A binder for this site faces a mixed chemical problem: it must cover the oily face of a β-sheet, pair with the backbone along the sheet's edge, and accommodate the charges scattered around both. The target is a nuclear transport factor 2 family protein from Nocardioides, and the binder is a 64-residue miniprotein. The structures and binding effects described here may be plausible, but all are computed rather than measured.

Target sequence: MLDDPHQVVVRALDALAADLADGDVVAAAEHFVAWGSIWGDELREEALGSAEVAAYLTHVVRGPHTLRWDVEQSWACRRASQVWFVADADVVLRPRGTDGPSERRAARVSGVLVADGGRWRFELFAGFQAAVLPPLRLVGVSP

Starting binder: MKEELKEKIKNASSLTNPEKIILLGLVYAEDEDEDVESSFVSKKDLTEEELKKEFDKFIEDFLK

Computed backbone of the complex, before any changes:
């Protein structure tokens, strides 16, 4: 019995967000396979492989807000040991270290998840918006 | 899935190359329906007819 593709996506996003909120870059990076990638919205914006992914996630956890994705709609399919998806979500931003109000911003995320080591991990995470997450250029991974 | 949608995805200036690859993969999965489980899910309380229209809008919004 295989999990519903939508639930796989929501759980993967929630688990990544939780580890980022804890500031745990090591745990957050484990949500990606070693060959995994993060792609921004410009041609040169990518983090390819574990070192670049970890560097980007380090930049994310040092930001002034935690984030989580509140998925509004998704189109997902499971094919063999992969789940492919596109989703509309709100990014919910909360200030770190205070009880300030949360802020919601519309975002579009997409990617490929693979079953690896008993869990679903991102092979590809695309659709990062510069206004939502730090630009990949700030971490020096641009070609 | 219609060849028109595939061409719209390939030509959409709003999409990065990874996003095109992912969307094309989803379109091909809809066409080849063996060992593939696919779903469109919305938080909105929609009838089946409304969900079909919502899916079309969802796709069109990606291609803007």
């Amino acid at each position: 019995m295989l999990d519903d593709p939508h639930q796989v996506v929501v759980r993967a996003l929630d688990a990544l967000a939780a580890d980022l909120a804890d500031g745990d870059v090591v745990a957050a990076a484990e949500h990606f396979v070693a060959w995994g990638s993060i792609w921004g919205d410009e041609l040169r914006e990518e983090a390819l492989g574990s070192a670049e992914v970890a560097a980007y996630l380090t930049h994310v956890v040092r930001g002034p807000h935690t984030l989580r994705w509140d998925v509004e709609q998704s189109w997902a399919c499971r094919r063999a040991s992969q789940v492919w998806f596109v989703a509309d979500a709100d990014v919910v931003l909360r200030p770190r270290g205070t009880d300030g109000p949360s802020e919601r911003r519309a975002a579009r995320v997409s990617g490929v998840l693979v079953a690896d080591g008993g869990r679903w991990r991102f092979e590809l995470f695309a659709g990062f918006q510069a206004a939502v997450l730090p630009p990949l250029r700030l971490v020096g991974v641009s070609p | 899935m219609k060849e028109e949608l595939k061409e719209k995805i390939k030509n959409a200036s709003s999409l990065t190359n990874p996003e095109k690859i992912i969307l094309l993969g989803l379109v091909y999965a809809e066409d080849e329906d063996e060992d593939v489980e696919s779903s469109f899910v919305s938080k909105k309380d929609l009838t089946e007819e409304e969900l079909k229209k919502e899916f079309d809008k969802f796709i069109e919004d990606f291609l803007k």

The binder lays its second and third helices against a surface that includes target Trp75, Trp84 and Val86. Its single strand forms backbone hydrogen bonds with target Ser74, Ala76 and Arg78. Every change below is in the binder, and each mutant is built on and compared with the template, the best design so far.

## Mutant 1

The changes are Ile21→Phe and Val41→Tyr. Ile21, in the second helix, rests on target Trp84. Val41, in the strand, touches target His6 and pairs its backbone with Ser74. Predicted affinity rises, and both changes enter the template.

The old contacts survive, while Phe21 also reaches target Leu124 and Tyr41 reaches target Glu72. Larger rings probably cover more surface, although their contributions cannot be separated here.

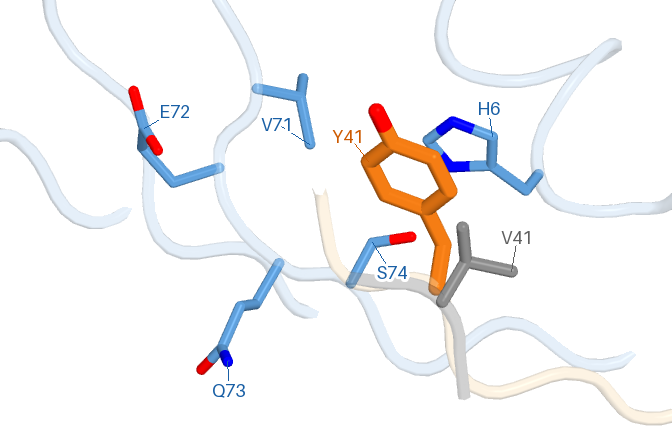
Val41→Tyr near target His6, Glu72 and Ser74, with the old side chain gray, the new one orange and target residues blue. Here and below, any dashes link polar atoms that lie close in one sampled model; the text goes by what most predictions agree on, which may be fewer bonds.

## Mutant 2

Next come Val36→Ala and Phe55→Lys. Val36, in the loop before the strand, contacts target Cys77 and Arg79, while Phe55, in the third helix, leans on target Trp75. This mutant is superior by the score and becomes the template.

Ala36 only grazes the target, and Lys55 still lies against Trp75, as its long hydrocarbon stem allows. Binder Tyr28 now meets target Arg79, and binder Asp33 forms a salt bridge with it. A smaller residue at 36 may let these neighbors settle, but Lys55 could also contribute.

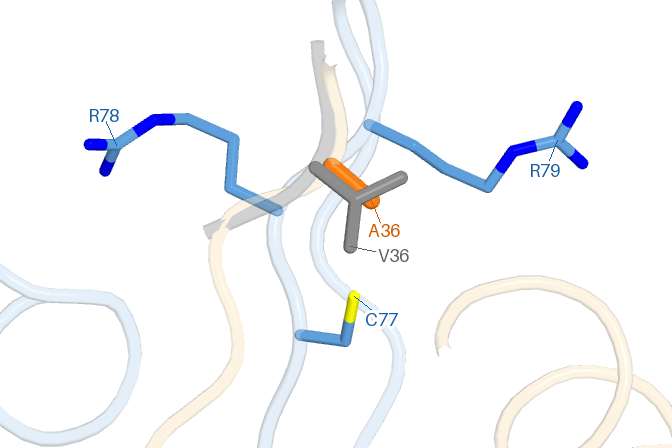
Val36→Ala beside target Cys77, Arg78 and Arg79.

## Mutant 3

Leu26→Thr is paired with Glu37→Arg. From the second helix, Leu26 contacts target Trp75, Ala76, Cys77, Trp84, Phe85 and Val86. Glu37, in the strand, touches target Pro5 and holds Arg78 through both a salt bridge and backbone pairing. Predicted affinity falls sharply, so the template stays.

Thr26 reaches only Trp75 and Cys77, and Arg37 retains just the backbone pairing. A short, polar threonine probably underfills the hydrophobic patch, though the charge reversal is a competing explanation.

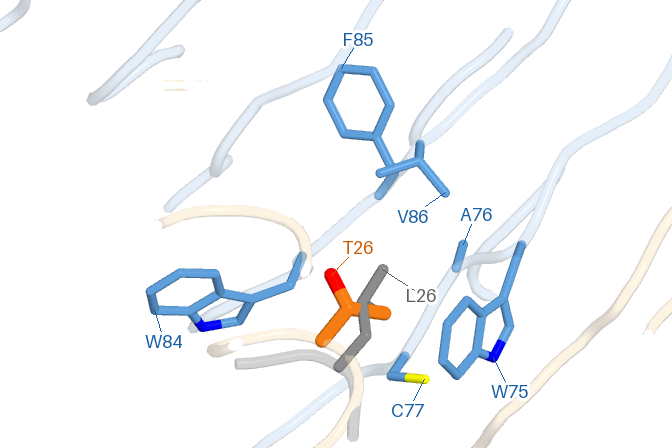
Leu26→Thr among target Trp75, Cys77, Trp84 and Val86.

## Mutant 4

Phe62→Trp is made alone. Near the end of the third helix, Phe62 sits against target Val86 and Arg108, with its backbone hydrogen-bonded to the latter. The change is expected to help and is carried forward.

Trp62 preserves these interactions, extends to target Ala87 and hydrogen-bonds to Asp88. Its indole offers a broader ring and an NH donor, which plausibly suits a spot where hydrophobic surface meets an acid.

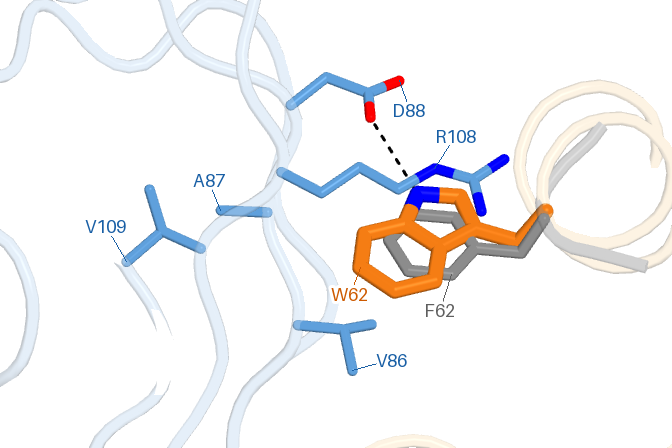
Phe62→Trp near target Val86, Ala87, Asp88 and Arg108.

## Mutant 5

Two arginines enter the strand, Glu37→Arg and Tyr41→Arg. Glu37 bridges to target Arg78 and touches Pro5, but lies near the similarly charged Asp4. Tyr41 contacts target His6 and Glu72. Predicted affinity holds steady, and neither change is kept.

Arg37 keeps only its backbone pairing. Arg41 leaves Glu72 but stays on His6 and gains a salt bridge with target Asp4, so gains may offset losses. Tolerance of Arg37 here points toward Thr26 as the main problem in mutant 3.

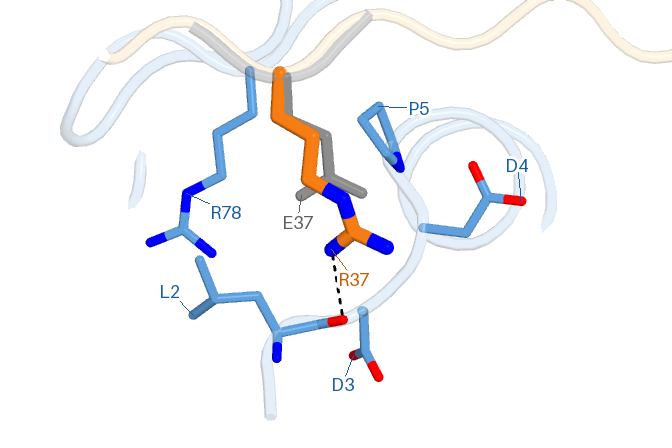
Glu37→Arg near target Asp4, Pro5 and Arg78.

## Mutant 6

Trp62→Gly removes the side chain that meets target Val86, Ala87, Asp88 and Arg108. The result is inferior by the score, and Trp62 is retained.

Gly62 merely brushes Arg108, and binder Asp61 loses its backbone hydrogen bond to that residue. The likely cost is uncovered surface and the missing bond to Asp88, perhaps compounded by glycine's poor helix propensity.

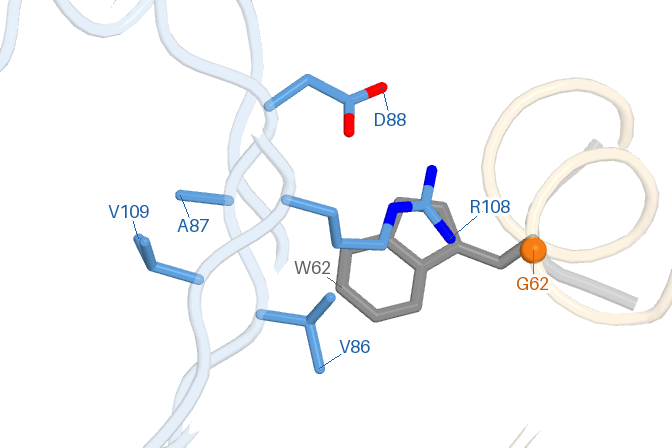
Trp62→Gly near target Val86, Asp88 and Arg108.

## Mutant 7

Here the changes are Ala36→Val and Tyr41→Ile. Ala36 lies lightly beside target Cys77, Arg78 and Arg79, and Tyr41 spans target His6 and Glu72. Together they are expected to hurt, leaving the template as it is.

Ile41 no longer reaches Glu72. Val36 presses on Arg79, which loses binder Tyr28 and Asp33 and bridges to binder Glu32 instead. Both effects undo contacts gained earlier, and either could explain the decline.

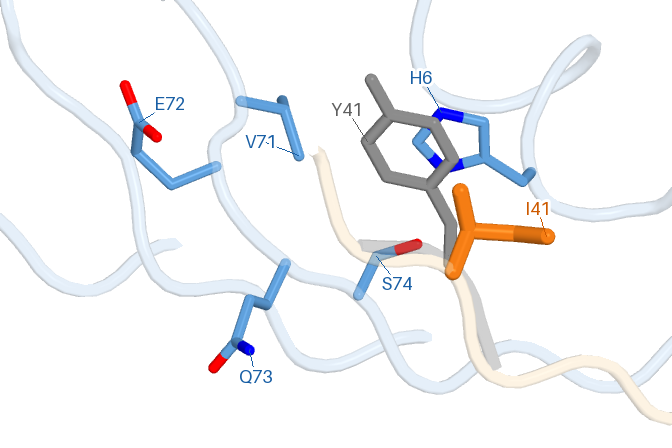
Tyr41→Ile near target His6, Glu72 and Ser74.

## Mutant 8

Phe21→Ile accompanies Tyr41→Phe. Phe21 covers target Trp84 and Leu124, while Tyr41 rests on target His6 and Glu72. The score barely distinguishes this mutant from the template, which remains in place.

Ile21 gives up Leu124, whereas Phe41 reproduces the tyrosine's contacts. The hydroxyl therefore seems dispensable, and the gain in mutant 1 may owe more to the ring at 41 than to the one at 21.

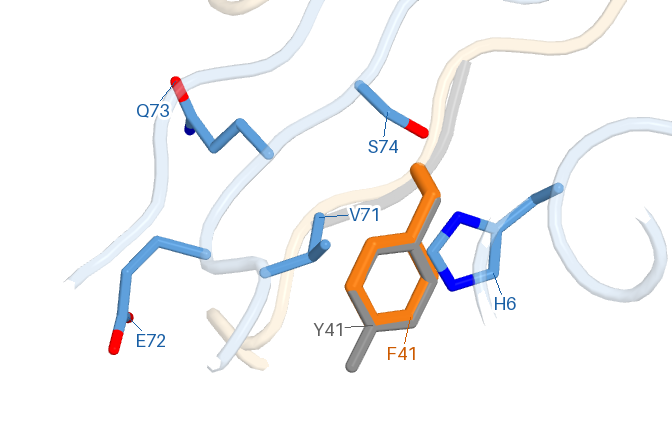
Tyr41→Phe near target His6, Glu72 and Ser74.

## Mutant 9

This mutant combines Glu30→Met and Phe40→Asp. Glu30, in the second helix, touches and hydrogen-bonds to target Trp75. Phe40, in the strand, lies across target Gln73, Ser74 and Trp75. Predicted affinity falls, and the pair is discarded.

Met30 stays on Trp75 without the hydrogen bond. Asp40 hardly reaches the target, and binder Ser42 loses its hold on Gln73. Replacing a broad ring with a small acid is a likely cause, though it is not tested alone.

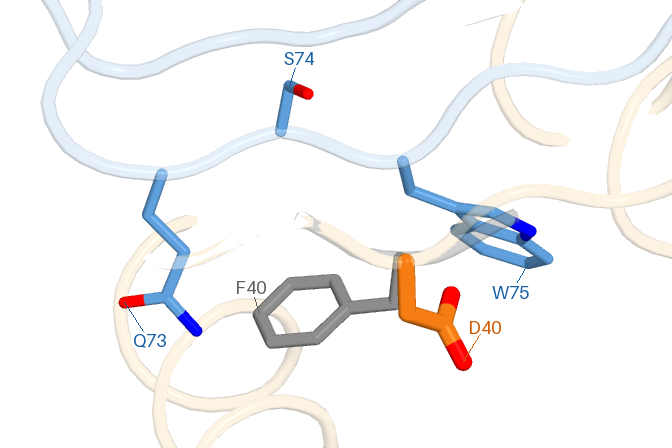
Phe40→Asp beside target Gln73, Ser74 and Trp75.

## Mutant 10

Ser42→Thr adds a methyl group to a strand residue that contacts and hydrogen-bonds to target Gln73. The expected effect is negligible, so serine stays.

Thr42 makes the same interactions, presumably because it retains a hydroxyl. Binder Glu54 packs less closely with Gln73 and binder Phe58 leaves target Ala87, at no evident net cost.

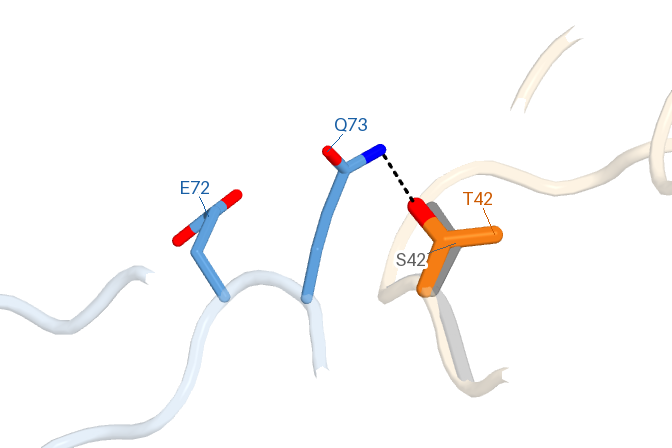
Ser42→Thr beside target Glu72 and Gln73.

## Mutant 11

The next pair is Leu26→Tyr and Glu37→Ile. Leu26 fills the patch lined by target Trp75 through Cys77 and Trp84 through Val86, and Glu37 contacts target Pro5 and Arg78. By the score, the mutant is far inferior, and it is dropped.

Tyr26 hydrogen-bonds to Trp75 and the Ala76 backbone but abandons Trp84, Phe85 and Val86. Ile37 loses the salt bridge while keeping Pro5 and the backbone pairing. The tyrosine probably fits badly, and its new hydrogen bonds do not appear to repay the lost packing.

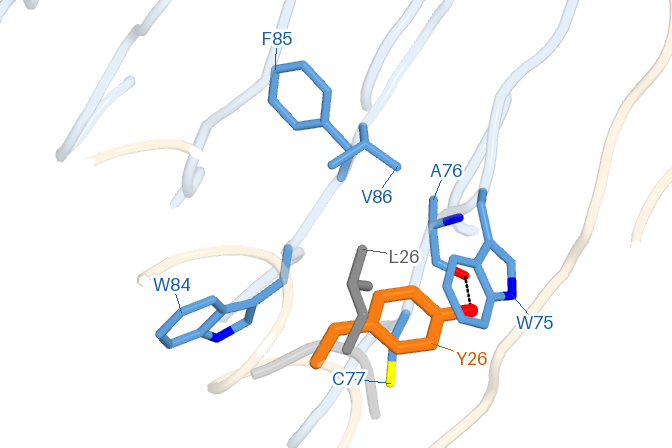
Leu26→Tyr among target Trp75, Ala76, Trp84 and Val86.

## Mutant 12

Glu30→Lys and Lys43→Glu reverse two charges. Glu30 hydrogen-bonds to target Trp75. Lys43, just beyond the strand, forms salt bridges with target Asp70 and Glu72, pairs with the Glu72 backbone and lies near Arg104. Predicted affinity is essentially unchanged, as is the template.

Lys30 has no lasting target contact. Glu43 keeps the backbone bond but puts its charge near Glu72. The lost salt bridges may be worth little because water competes for them, and relieving repulsion from Arg104 may compensate. Tolerance at 30 also strengthens the case against Asp40 in mutant 9.

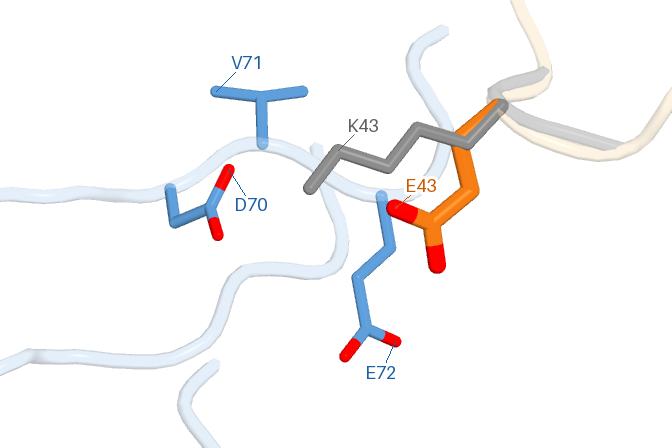
Lys43→Glu near target Asp70, Val71 and Glu72.

## Mutant 13

Glu54→Thr shortens a residue in the third helix that touches and hydrogen-bonds to target Gln73. It is expected neither to help nor to hurt, and is not adopted.

Thr54 scarcely reaches Gln73, and binder Ser42 also lets go of it, while binder Tyr41 picks up target Val71. The hydrogen bonds to Gln73 seem to contribute little.

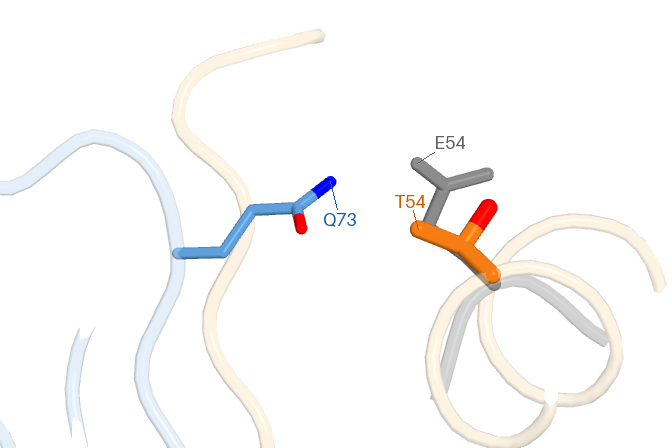
Glu54→Thr beside target Gln73.

## Mutant 14

Gly25→Ser is tested with Ala36→Glu. Gly25, in the second helix, just skims target Trp84, and Ala36 makes slight contact with target Cys77 through Arg79. The combination lowers predicted affinity and is set aside.

Ser25 now presses on Trp84, and Glu36 finds no stable partner. Binder Phe21, Leu26 and Tyr28 lose target Leu124, Phe85 and Arg79, respectively. Serine may nudge the helix out of position, or glutamate may unsettle the loop.

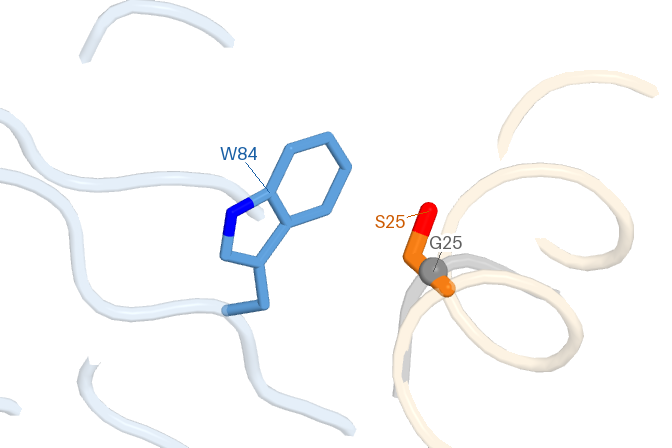
Gly25→Ser beside target Trp84.

## Mutant 15

Ala36→Ser comes with Ser39→Glu. Ala36 sits loosely by target Cys77 through Arg79, and Ser39, in the strand, pairs its backbone with target Ala76. The two designs are level by the score, so the template stands.

Ser36 behaves like alanine, consistent with a preference for small residues there. Glu39 keeps the pairing, touches target Pro5 and hydrogen-bonds to the His6 backbone, but repulsion from target Asp4 may cancel these gains.

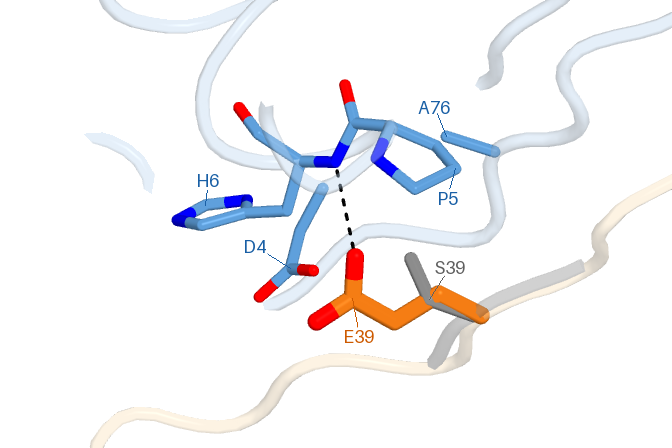
Ser39→Glu near target Asp4, Pro5, His6 and Ala76.

## Mutant 16

The changes are Asn17→Gln and Glu37→Leu. Asn17, in the second helix, has no persistent target contact, whereas Glu37 engages target Pro5 and Arg78 close to Asp4. Predicted affinity hardly moves, and neither is retained.

Gln17 also stays clear of the target. Leu37 keeps only the backbone bond to Arg78, and binder Ser39 gains a hydrogen bond to Asp4. The salt bridge again looks expendable, which implicates Tyr26 in mutant 11.

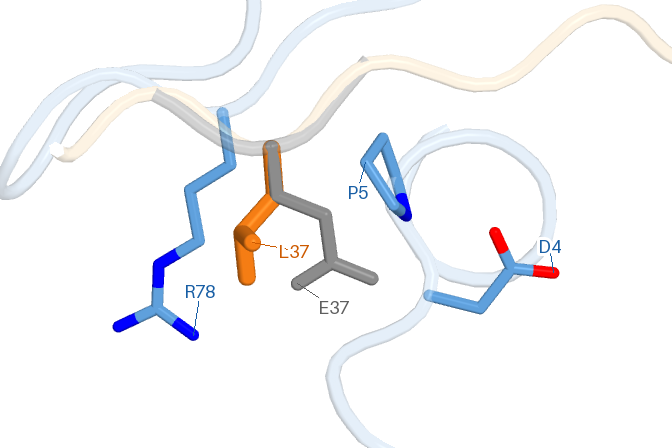
Glu37→Leu near target Asp4, Pro5 and Arg78.

## Mutant 17

Phe21→Leu and Leu26→Glu both alter the second helix. Phe21 contacts target Trp84 and Leu124, and Leu26 occupies the patch between target Trp75 and Trp84. This pair is expected to hurt and is not carried forward.

Leu21 loses Leu124, as the tolerated Ile21 did. Glu26 hydrogen-bonds to Trp75 and the Val86 backbone, but packs against only the two tryptophans. Reduced packing and the cost of burying a charge are the likelier explanation.

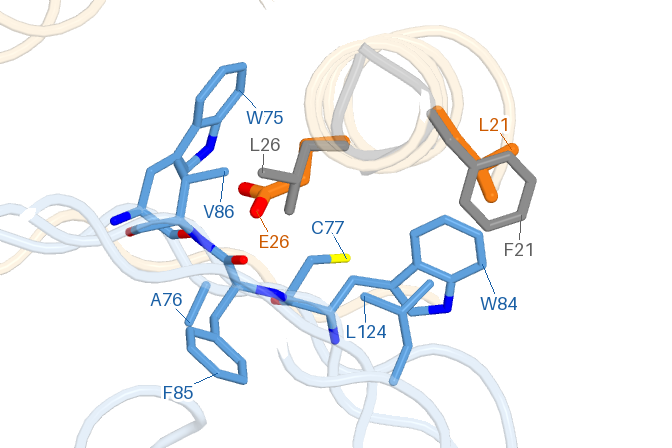
Leu26→Glu and Phe21→Leu near target Trp75, Trp84, Val86 and Leu124.

## Mutant 18

Lys43→Asp is combined with Trp62→Phe. Lys43 bridges to target Asp70 and Glu72, while Trp62 contacts target Val86, Ala87, Asp88 and Arg108. The mutant proves inferior by the score, so the template is kept.

Asp43 loses the salt bridges but preserves the backbone bond. Phe62 loses Ala87 and both of its hydrogen bonds. Since an acid at 43 is tolerated in mutant 12, and mutant 4 isolates the tryptophan's advantage, position 62 is probably responsible.

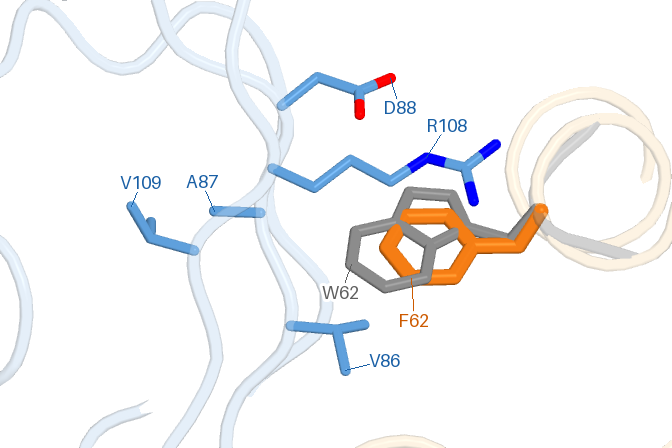
Trp62→Phe near target Val86, Ala87, Asp88 and Arg108.

## Mutant 19

Lys43→Tyr alone removes the charge that pairs with target Asp70 and Glu72 and sits near Arg104. There is no appreciable shift in predicted affinity, and lysine stays.

Tyr43 still lies against Glu72 and bonds to its backbone. Position 43 therefore appears to depend little on its charge.

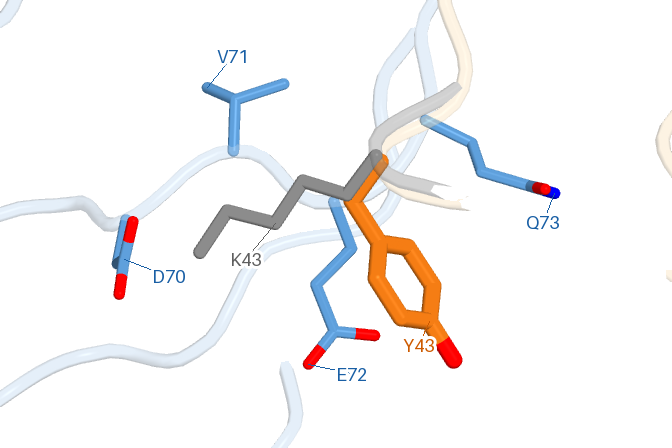
Lys43→Tyr near target Asp70, Glu72 and Gln73.

## What the target wants

The best design overall is mutant 4, which carries Ile21→Phe, Val36→Ala, Val41→Tyr, Phe55→Lys and Phe62→Trp. It is far superior to the starting binder by the score, and its interface is predicted with confidence.

Final binder: MKEELKEKIKNASSLTNPEKFILLGLVYAEDEDEDAESSFYSKKDLTEEELKKEKDKFIEDWLK

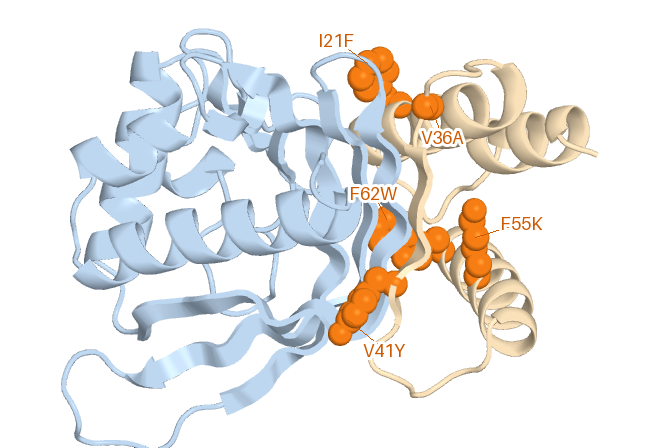
The whole final complex, with the target pale blue, the binder pale orange and side chains that differ from the start shown as orange spheres.

The predictions favor a closely fitted hydrophobic center. Binder position 26 wants leucine among target Trp75, Trp84 and Val86, since every mutant with threonine, tyrosine or glutamate there fares worse. Position 62 wants tryptophan, which covers target Val86 and Arg108 while hydrogen-bonding to Asp88. This is the only improvement isolated by a single change.

Along the sheet's edge, the predictions favor backbone pairing through binder positions 37, 39, 41 and 43. Phenylalanine seems best kept at 40, and position 41 suits an aromatic ring against target His6 and Glu72, though arginine appears tolerated. Paired changes suggest keeping glycine at 25 and a small residue at 36. Positions 21, 30, 37, 42, 43 and 54 allow more freedom.

The modelled results argue against trading central packing for hydrogen bonds, shrinking the rings at 40 and 62, or relying on peripheral salt bridges to carry the interface.